# Interface edits in a minibinder against bacterial hemoglobin

Target, bacterial hemoglobin: MRELAPEDEIYARIGEEGFARLVAAFYRRVFDDDILGPMYPRHDMAGAEARLRDFLVGRFGGPQRYIAQRGHPRLRARHMPFKLDLRARDRWVALMEAALAEVQLEPGSAATLRGFFADTATFLMNSG

Starting minibinder: MTEVQEYVVELLREALKGNKSARALADALGMLWALGFIKYEEIDEYERIVREELRGFFEEYGEEREERVKEAFSLLRRWLQ

Computed backbone of the complex, before any changes:
């Protein structure tokens, strides 16, 4: 049994470095992925990584990083067909799970983050 | 409405029918922001559109659902500012 870390304690447990490692491991896989990679133009790769890292840091008990002041990179495609299809969702989940396995965060924190990502992926796909 | 705006309206409608919490709504919207589908400066516009488009839904399912939408957008702003 793995107890879930309280969401507001995760930043204290894994620090800035823990989120940075997780998100870097995730996007390293995303940018090479045949389904997800094409969704990100090359010039936005560092921006995509920073957005997710800063969102998670703020969401899980860390500081707000003035995200609005940095500008908000857009996907290069003007308005991709807005369809988070089943293949993209499944791939997103698989790559995040692989990233979590790689970075070996404190077990309670990893469990809470895993649940958050699974719930969010399911939620976004049930809109349609 | 744009395709993204329509998606967000329907996303929140279905989530509210499924009795999802304000935090769950905010988590989904935050991920849409992180993925690049919505911009921070558009957040007020998204809330306005959702509350307008779901007015009949709130009349049918109760005003508590609208309060949940307002709370979700408040949480989102706090996280992203």
């Amino acid at each position: 049994m793995r107890e879930l870390a309280p969401e507001d304690e995760i930043y204290a447990r894994i620090g800035e470095e823990g989120f940075a490692r997780l998100v870097a491991a995730f996007y390293r896989r995303v940018f090479d992925d045949d389904i997800l990679g094409p969704m990100y133009p090359r010039h936005d790769m560092a921006g995509a990584e920073a957005r997710l890292r800063d969102f998670l840091v703020g969401r899980f008990g860390g500081p707000q990083r003035y995200i609005a002041q940095r500008g908000h990179p857009r996907l290069r495609a003007r308005h991709m067909p807005f369809k988070l299809d089943l293949r993209a969702r499944d791939r997103w989940v698989a790559l995040m799970e692989a990233a979590l396995a790689e970075v070996q965060l404190e077990p309670g924190s990893a469990a809470t983050l895993r649940g958050f990502f699974a719930d969010t992926a399911t939620f976004l796909m049930n809109s349609g | 409405m744009t395709e993204v705006q329509e998606y967000v309206v329907e996303l929140l409608r279905e989530a509210l029918k499924g009795n999802k919490s304000a935090r769950a709504l905010a988590d989904a919207l935050g991920m849409l922001w992180a993925l690049g589908f919505i911009k921070y400066e558009e957040i007020d516009e998204y809330e306005r559109i959702v509350r307008e488009e779901l007015r009949g839904f709130f009349e049918e399912y109760g005003e508590e659902r609208e309060e949940r939408v307002k709370e979700a957008f408040s949480l989102l702003r706090r996280w992203l500012q």

All structures and outcomes described here were computed predictions, not experimental measurements.

## The contact face of helices 1 and 2

Mutant 1 carried p.Leu11Val, p.Arg23Lys, p.Leu25Phe and p.Leu32Ala, and its predicted affinity was about maintained. The shorter side chains at binder positions 11 and 32 withdrew from target Leu124, while Phe25 reached target Phe123 and Lys23 formed a salt bridge with target Glu7. These changes may have offset one another. The starting design remained the template, meaning the best design so far, from which each mutant was built and against which it was judged.

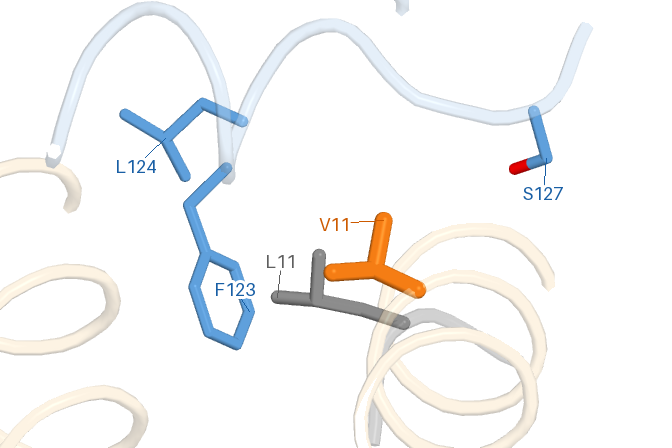
The p.Leu11Val edit near target Phe123, Leu124 and Ser127, with the old side chain gray, the new one orange and target residues blue. Throughout, dashed lines are the polar contacts of just the one model drawn; only those that persist from model to model count as bonds in the text.

Mutant 2 tested p.Asp27Glu and p.Arg78Met, and was predicted to bind more loosely than the template. Binder Glu27 kept the salt bridge to target Arg59 but lost contact with target Phe116, and binder Trp79 left target Phe55 and Arg59 for Tyr66. Binder Arg78 had only grazed the target, so the longer acid may have fitted less well, although neither edit was isolated.

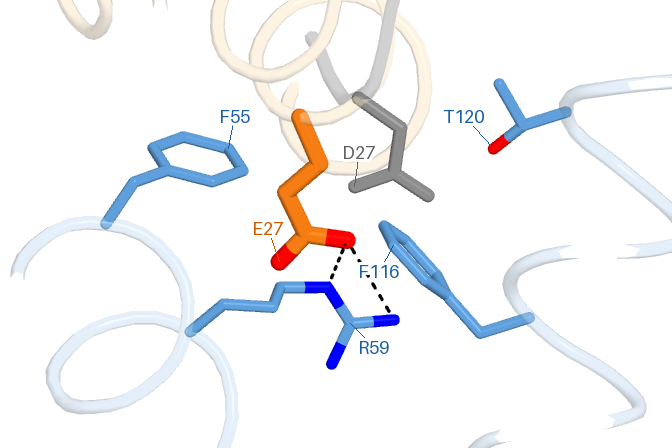
The p.Asp27Glu edit near target Arg59 and Phe116.

For mutant 3, p.Leu25Ile with p.Phe37Ile, predicted binding moved in neither direction. Binder Phe37 had rested against target Leu75, Phe82 and Leu84, whereas isoleucine reached only Phe82. New contact between binder Ile25 and target Phe123 possibly compensated.

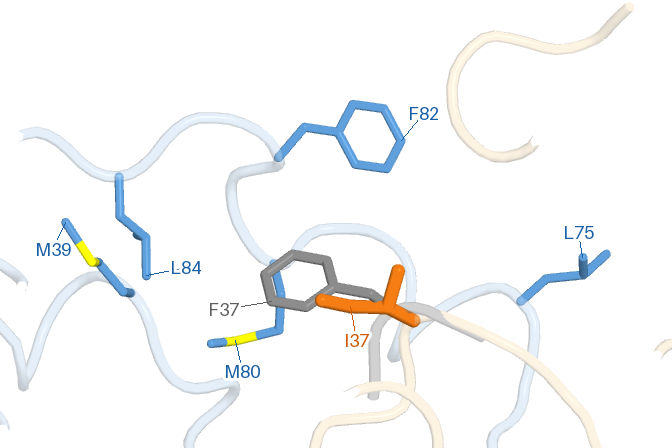
The p.Phe37Ile edit near target Leu75, Phe82 and Leu84.

With p.Arg23Tyr and p.Ala28Gln, mutant 4's predicted affinity decreased sharply. Its placement on the target was too uncertain for contacts to be read. Binder Ala28 had lain against target Phe123, where a long polar side chain might fit poorly, but replacing Arg23 beside target Arg59 could also have mattered.

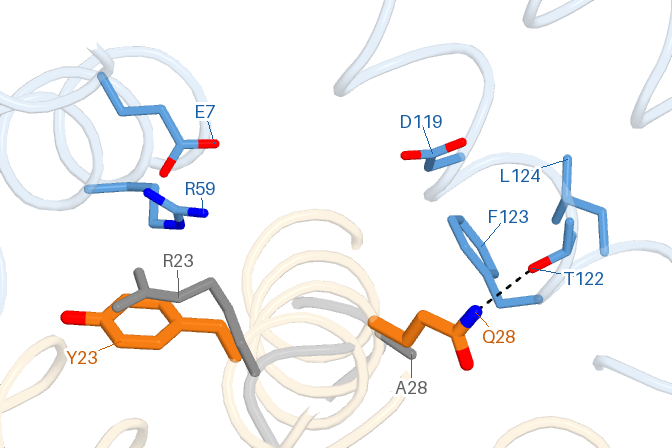
The p.Ala28Gln and p.Arg23Tyr edits near target Glu7, Arg59 and Phe123.

Mutant 5 combined p.Ala15Ser and p.Ala34Leu, and was modelled as a looser binder than the template. Binder Ser15 still met target Phe123. Leu34 extended beyond target Leu52 to Phe55 and Trp92, but binder Met31 lost target Leu52, Phe55 and Phe116. The leucine appeared to compete with its helical neighbour for the same hydrophobic space.

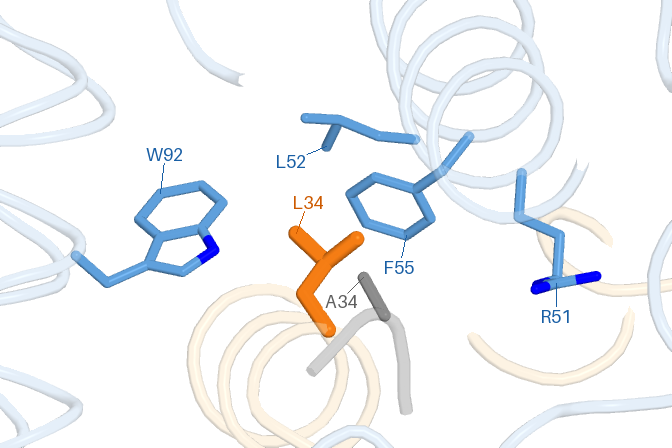
The p.Ala34Leu edit near target Leu52, Phe55 and Trp92.

For mutant 6, p.Ala34Glu with p.Lys39Phe, the direction of predicted binding was steeply downward. No reliable bound arrangement emerged. Removing binder Lys39 should have eased repulsion from target Arg74, but placing a charge against hydrophobic target Leu52 plausibly cost more.

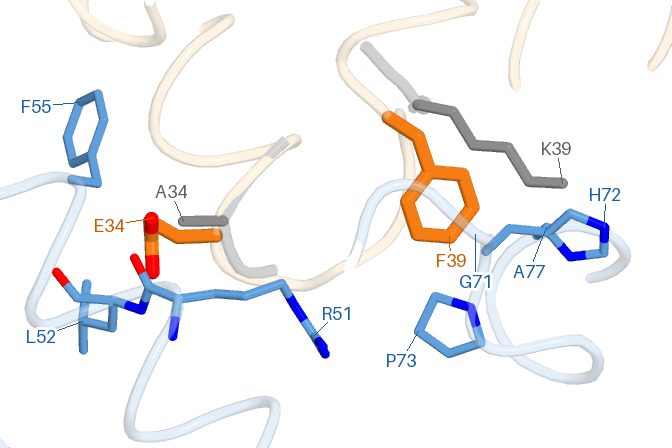
The p.Ala34Glu and p.Lys39Phe edits near target Leu52, Phe55 and His72.

With p.Leu11Phe and p.Ala34Glu, mutant 7's computed affinity also decreased greatly, and the complex was again uncertain. The shared edit implicated binder Glu34, consistent with the cost of stripping water from a carboxylate, although it was never tested alone.

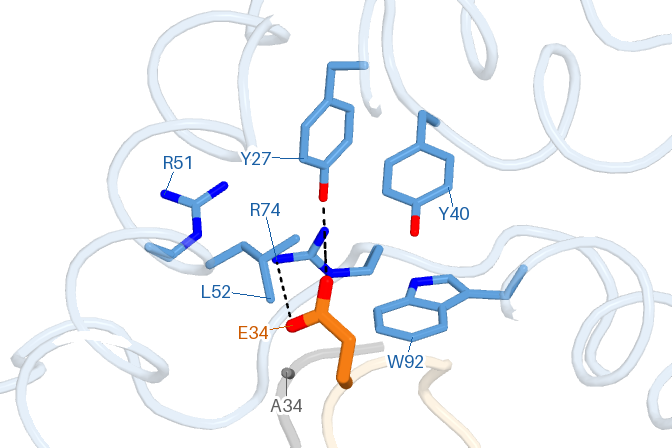
The p.Ala34Glu edit near target Arg51, Leu52 and Trp92.

## The end of helix 2 and the adjoining loop

Mutant 8 tested p.Leu11Ala and p.Lys39Pro, and was predicted to bind more tightly than the template. Binder Pro39 lay against target Arg74, where lysine had presented a like charge, and the backbone of binder Leu35 gained a hydrogen bond to target Tyr40. Since Ala11 largely gave up target Phe123 and Leu124, relief of repulsion seemed the likelier benefit. This mutant became the template.

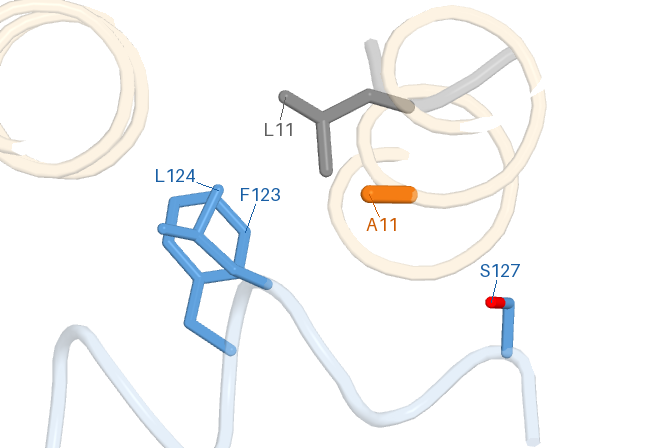
The p.Leu11Ala edit near target Phe123, Leu124 and Ser127.

For mutant 9, with p.Val4Glu, p.Trp33Tyr, p.Leu35Glu and p.Phe57Val, predicted binding moved upward. Binder position 35 exchanged nonpolar contacts with target Phe26 and Trp92 for hydrogen bonds to target Tyr27 and Tyr40, whose hydroxyls are suitable donors for a carboxylate. Binder Tyr33 stayed against target Arg51 and Phe55, left Tyr66 and gained a backbone hydrogen bond to Arg51. Binder Glu4 only brushed target Arg76, and Val57 had no lasting contact. The new polar bonds offered a plausible explanation, though no edit was isolated. All four edits entered the template.

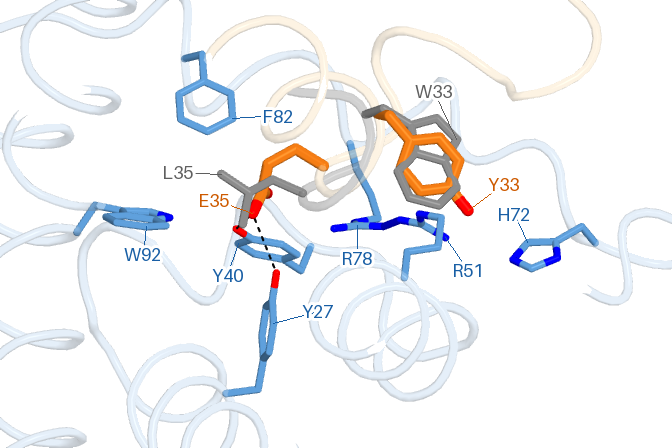
The p.Leu35Glu and p.Trp33Tyr edits near target Tyr27, Tyr40 and Arg51.

With p.Ala11Leu and p.Phe37Leu, mutant 10's predicted affinity increased. Binder Ala11 had offered a backbone hydrogen bond to target Ser127, whereas the restored leucine covered target Phe123, Leu124 and Ser127. Binder position 37 touched target Met80 before and after, so the recovered hydrophobic packing may have supplied the gain. Both edits were carried forward.

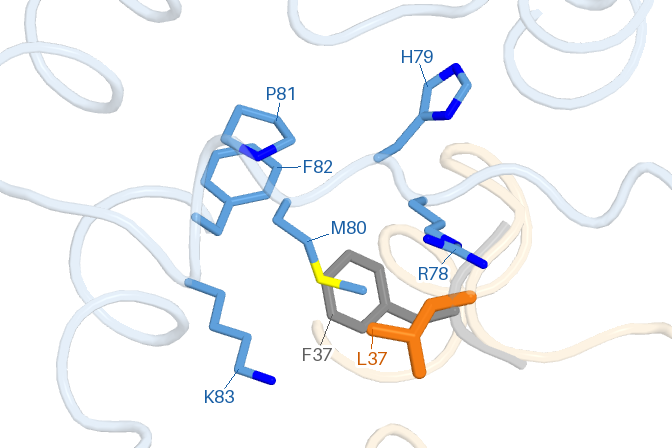
The p.Phe37Leu edit near target His79, Met80 and Phe82.

## Helix 2 and the flanking contacts of helix 4

Mutant 11 combined p.Ala28Tyr and p.Tyr40Pro, and was modelled as a looser binder than the template. Binder Tyr28 added contact with target Thr120, but binder Ala24 and Leu25 lost target Phe123, as though the ring had propped the helix away. Binder position 40 had no persistent target contact, although proline there might have altered helix 3.

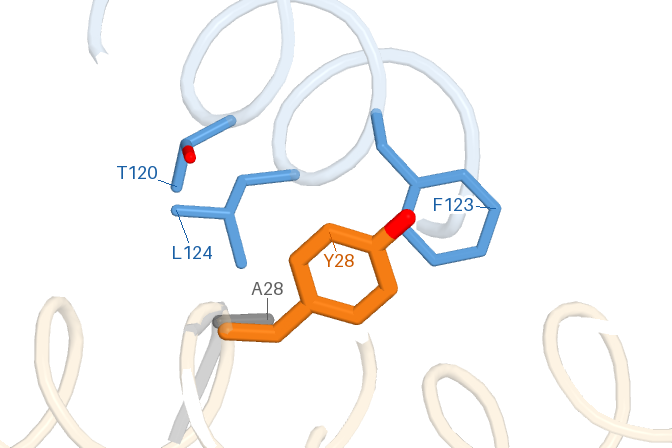
The p.Ala28Tyr edit near target Thr120, Phe123 and Leu124.

For mutant 12, p.Tyr33Trp with p.Pro39Asp, predicted binding went sharply downward. Binder Asp39 formed a salt bridge with target Arg74, but Trp33 lost the backbone hydrogen bond to target Arg51. As the indole met target Phe55, binder Leu80 lost that residue and binder Trp79 lost target Gly58, suggesting that the larger ring displaced helix 4.

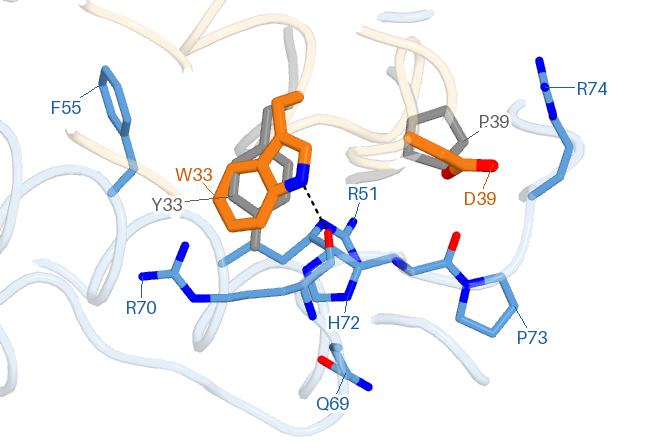
The p.Tyr33Trp and p.Pro39Asp edits near target Arg51, Phe55 and Arg74.

With p.Pro39Leu and p.Gln81Ser, mutant 13's expected affinity was roughly maintained. Binder Leu39 reached target Arg76, where proline had by then made no stable contact. Ser81 gave up the glutamine's packing against target Gln64 and its backbone bond to target Arg65. The effects perhaps cancelled, and the template was retained.

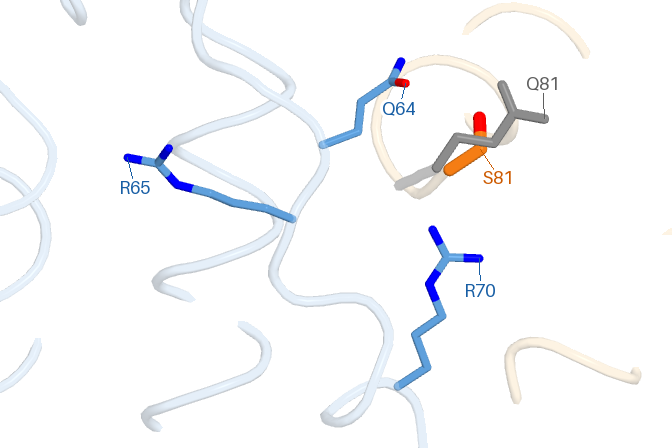
The p.Gln81Ser edit near target Gln64 and Arg65.

Mutant 14 tested p.Leu11Ala and p.Tyr33Trp, and was predicted to bind far more loosely than the template. Binder Ala11 surrendered most of the leucine's packing, and the losses at target Arg51, Phe55 and Gly58 seen in mutant 12 recurred. Both new residues had been present in the improved mutant 8, but here they replaced side chains that apparently served the later interface better.

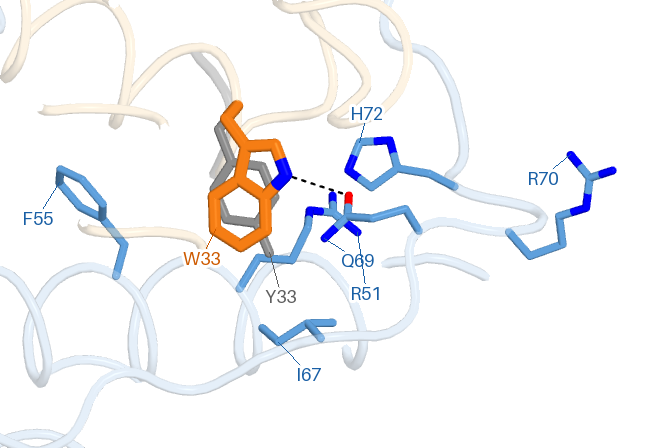
The p.Tyr33Trp edit near target Arg51 and Phe55.

For mutant 15, p.Ala28Tyr with p.Tyr33Ile, the direction of computed binding was strongly downward. The binder shifted on the target: position 33 left target Arg51 for Tyr66, position 28 left target Phe123 for Thr120, and Leu11 lost target Leu124 and Ser127. Bulk at position 28 again seemed unfavourable, perhaps compounded by the loss of Tyr33.

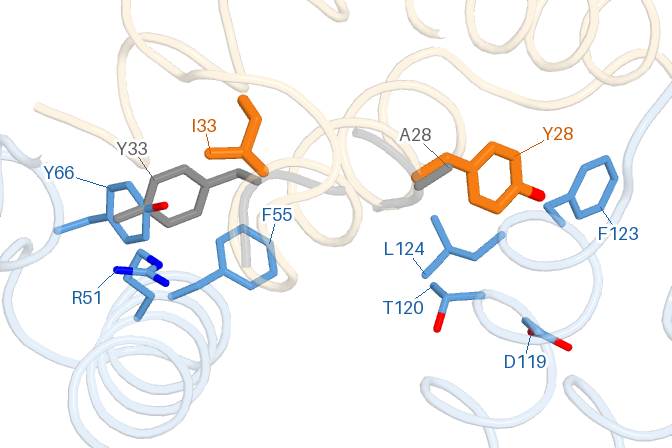
The p.Ala28Tyr and p.Tyr33Ile edits near target Arg51, Tyr66, Thr120 and Phe123.

With p.Ala24Val, p.Ala34Tyr, p.Trp79Asn and p.Gln81Thr, mutant 16's predicted affinity decreased greatly. Binder Val24 kept target Phe123, but Tyr34 lost the alanine's packing against target Arg51 and Leu52. Binder Asn79 hydrogen-bonded to target Gln64 instead of covering Phe55, Gly58 and Arg59, and Thr81 only skimmed the surface. Lost packing at several sites probably contributed.

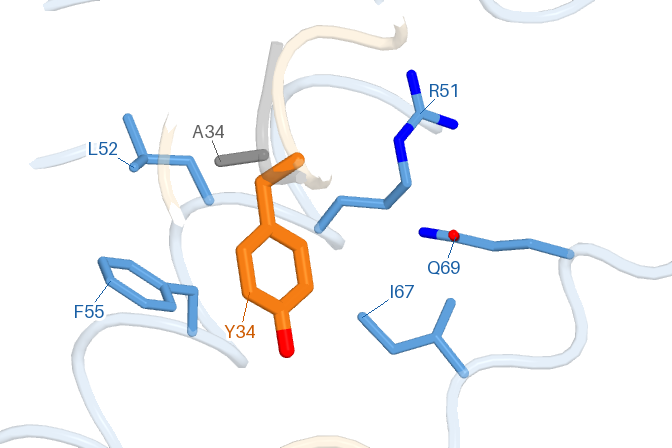
The p.Ala34Tyr edit near target Arg51, Leu52 and Phe55.

## The interface as a whole

Mutant 10 was the best design overall, with a confidently modelled interface and predicted binding far better than the start. It retained p.Val4Glu, p.Trp33Tyr, p.Leu35Glu, p.Phe37Leu, p.Lys39Pro and p.Phe57Val.

Final sequence: MTEEQEYVVELLREALKGNKSARALADALGMLYAEGLIPYEEIDEYERIVREELRGVFEEYGEEREERVKEAFSLLRRWLQ

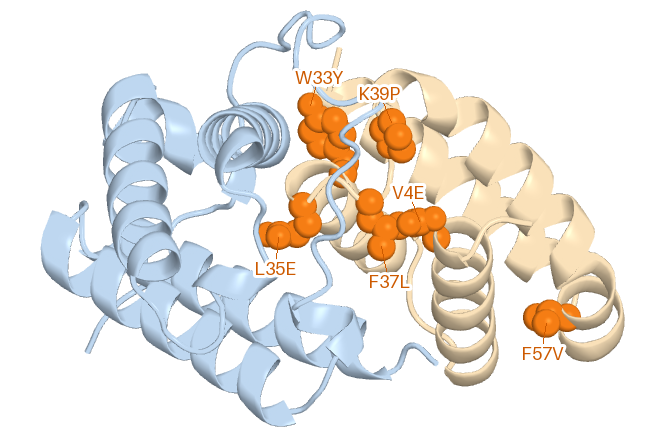
The final complex, with the target pale blue, the binder pale orange and side chains differing from the start shown as orange spheres.

Although edits always came in combination, the predictions favoured a hydrophobic centre with matched polar contacts. Binder Leu11, Leu25 and Leu32, with alanines at 15, 24 and 28, covered the patch around target Phe123 and Leu124. Flexible binder Met31 lay among target Leu52, Phe55, Trp92 and Phe116, while the large nonpolar Trp79 and Leu80 of helix 4 also met target Phe55. The favoured polar pairings were binder Asp27 with target Arg59, binder Glu35 with target Tyr27 and Tyr40, binder Tyr7 with target Leu124 and Ser127, and the backbone of binder Tyr33 and Ala34 with target Arg51.

The predictions thus favoured keeping binder positions 28 and 34 as small as alanine, holding tyrosine at 33, and placing an uncharged proline or leucine at 39. They weighed against bulk at 28, bulk or charge at 34, tryptophan or isoleucine at 33 in the final interface, and new contacts gained at the expense of neighbouring packing.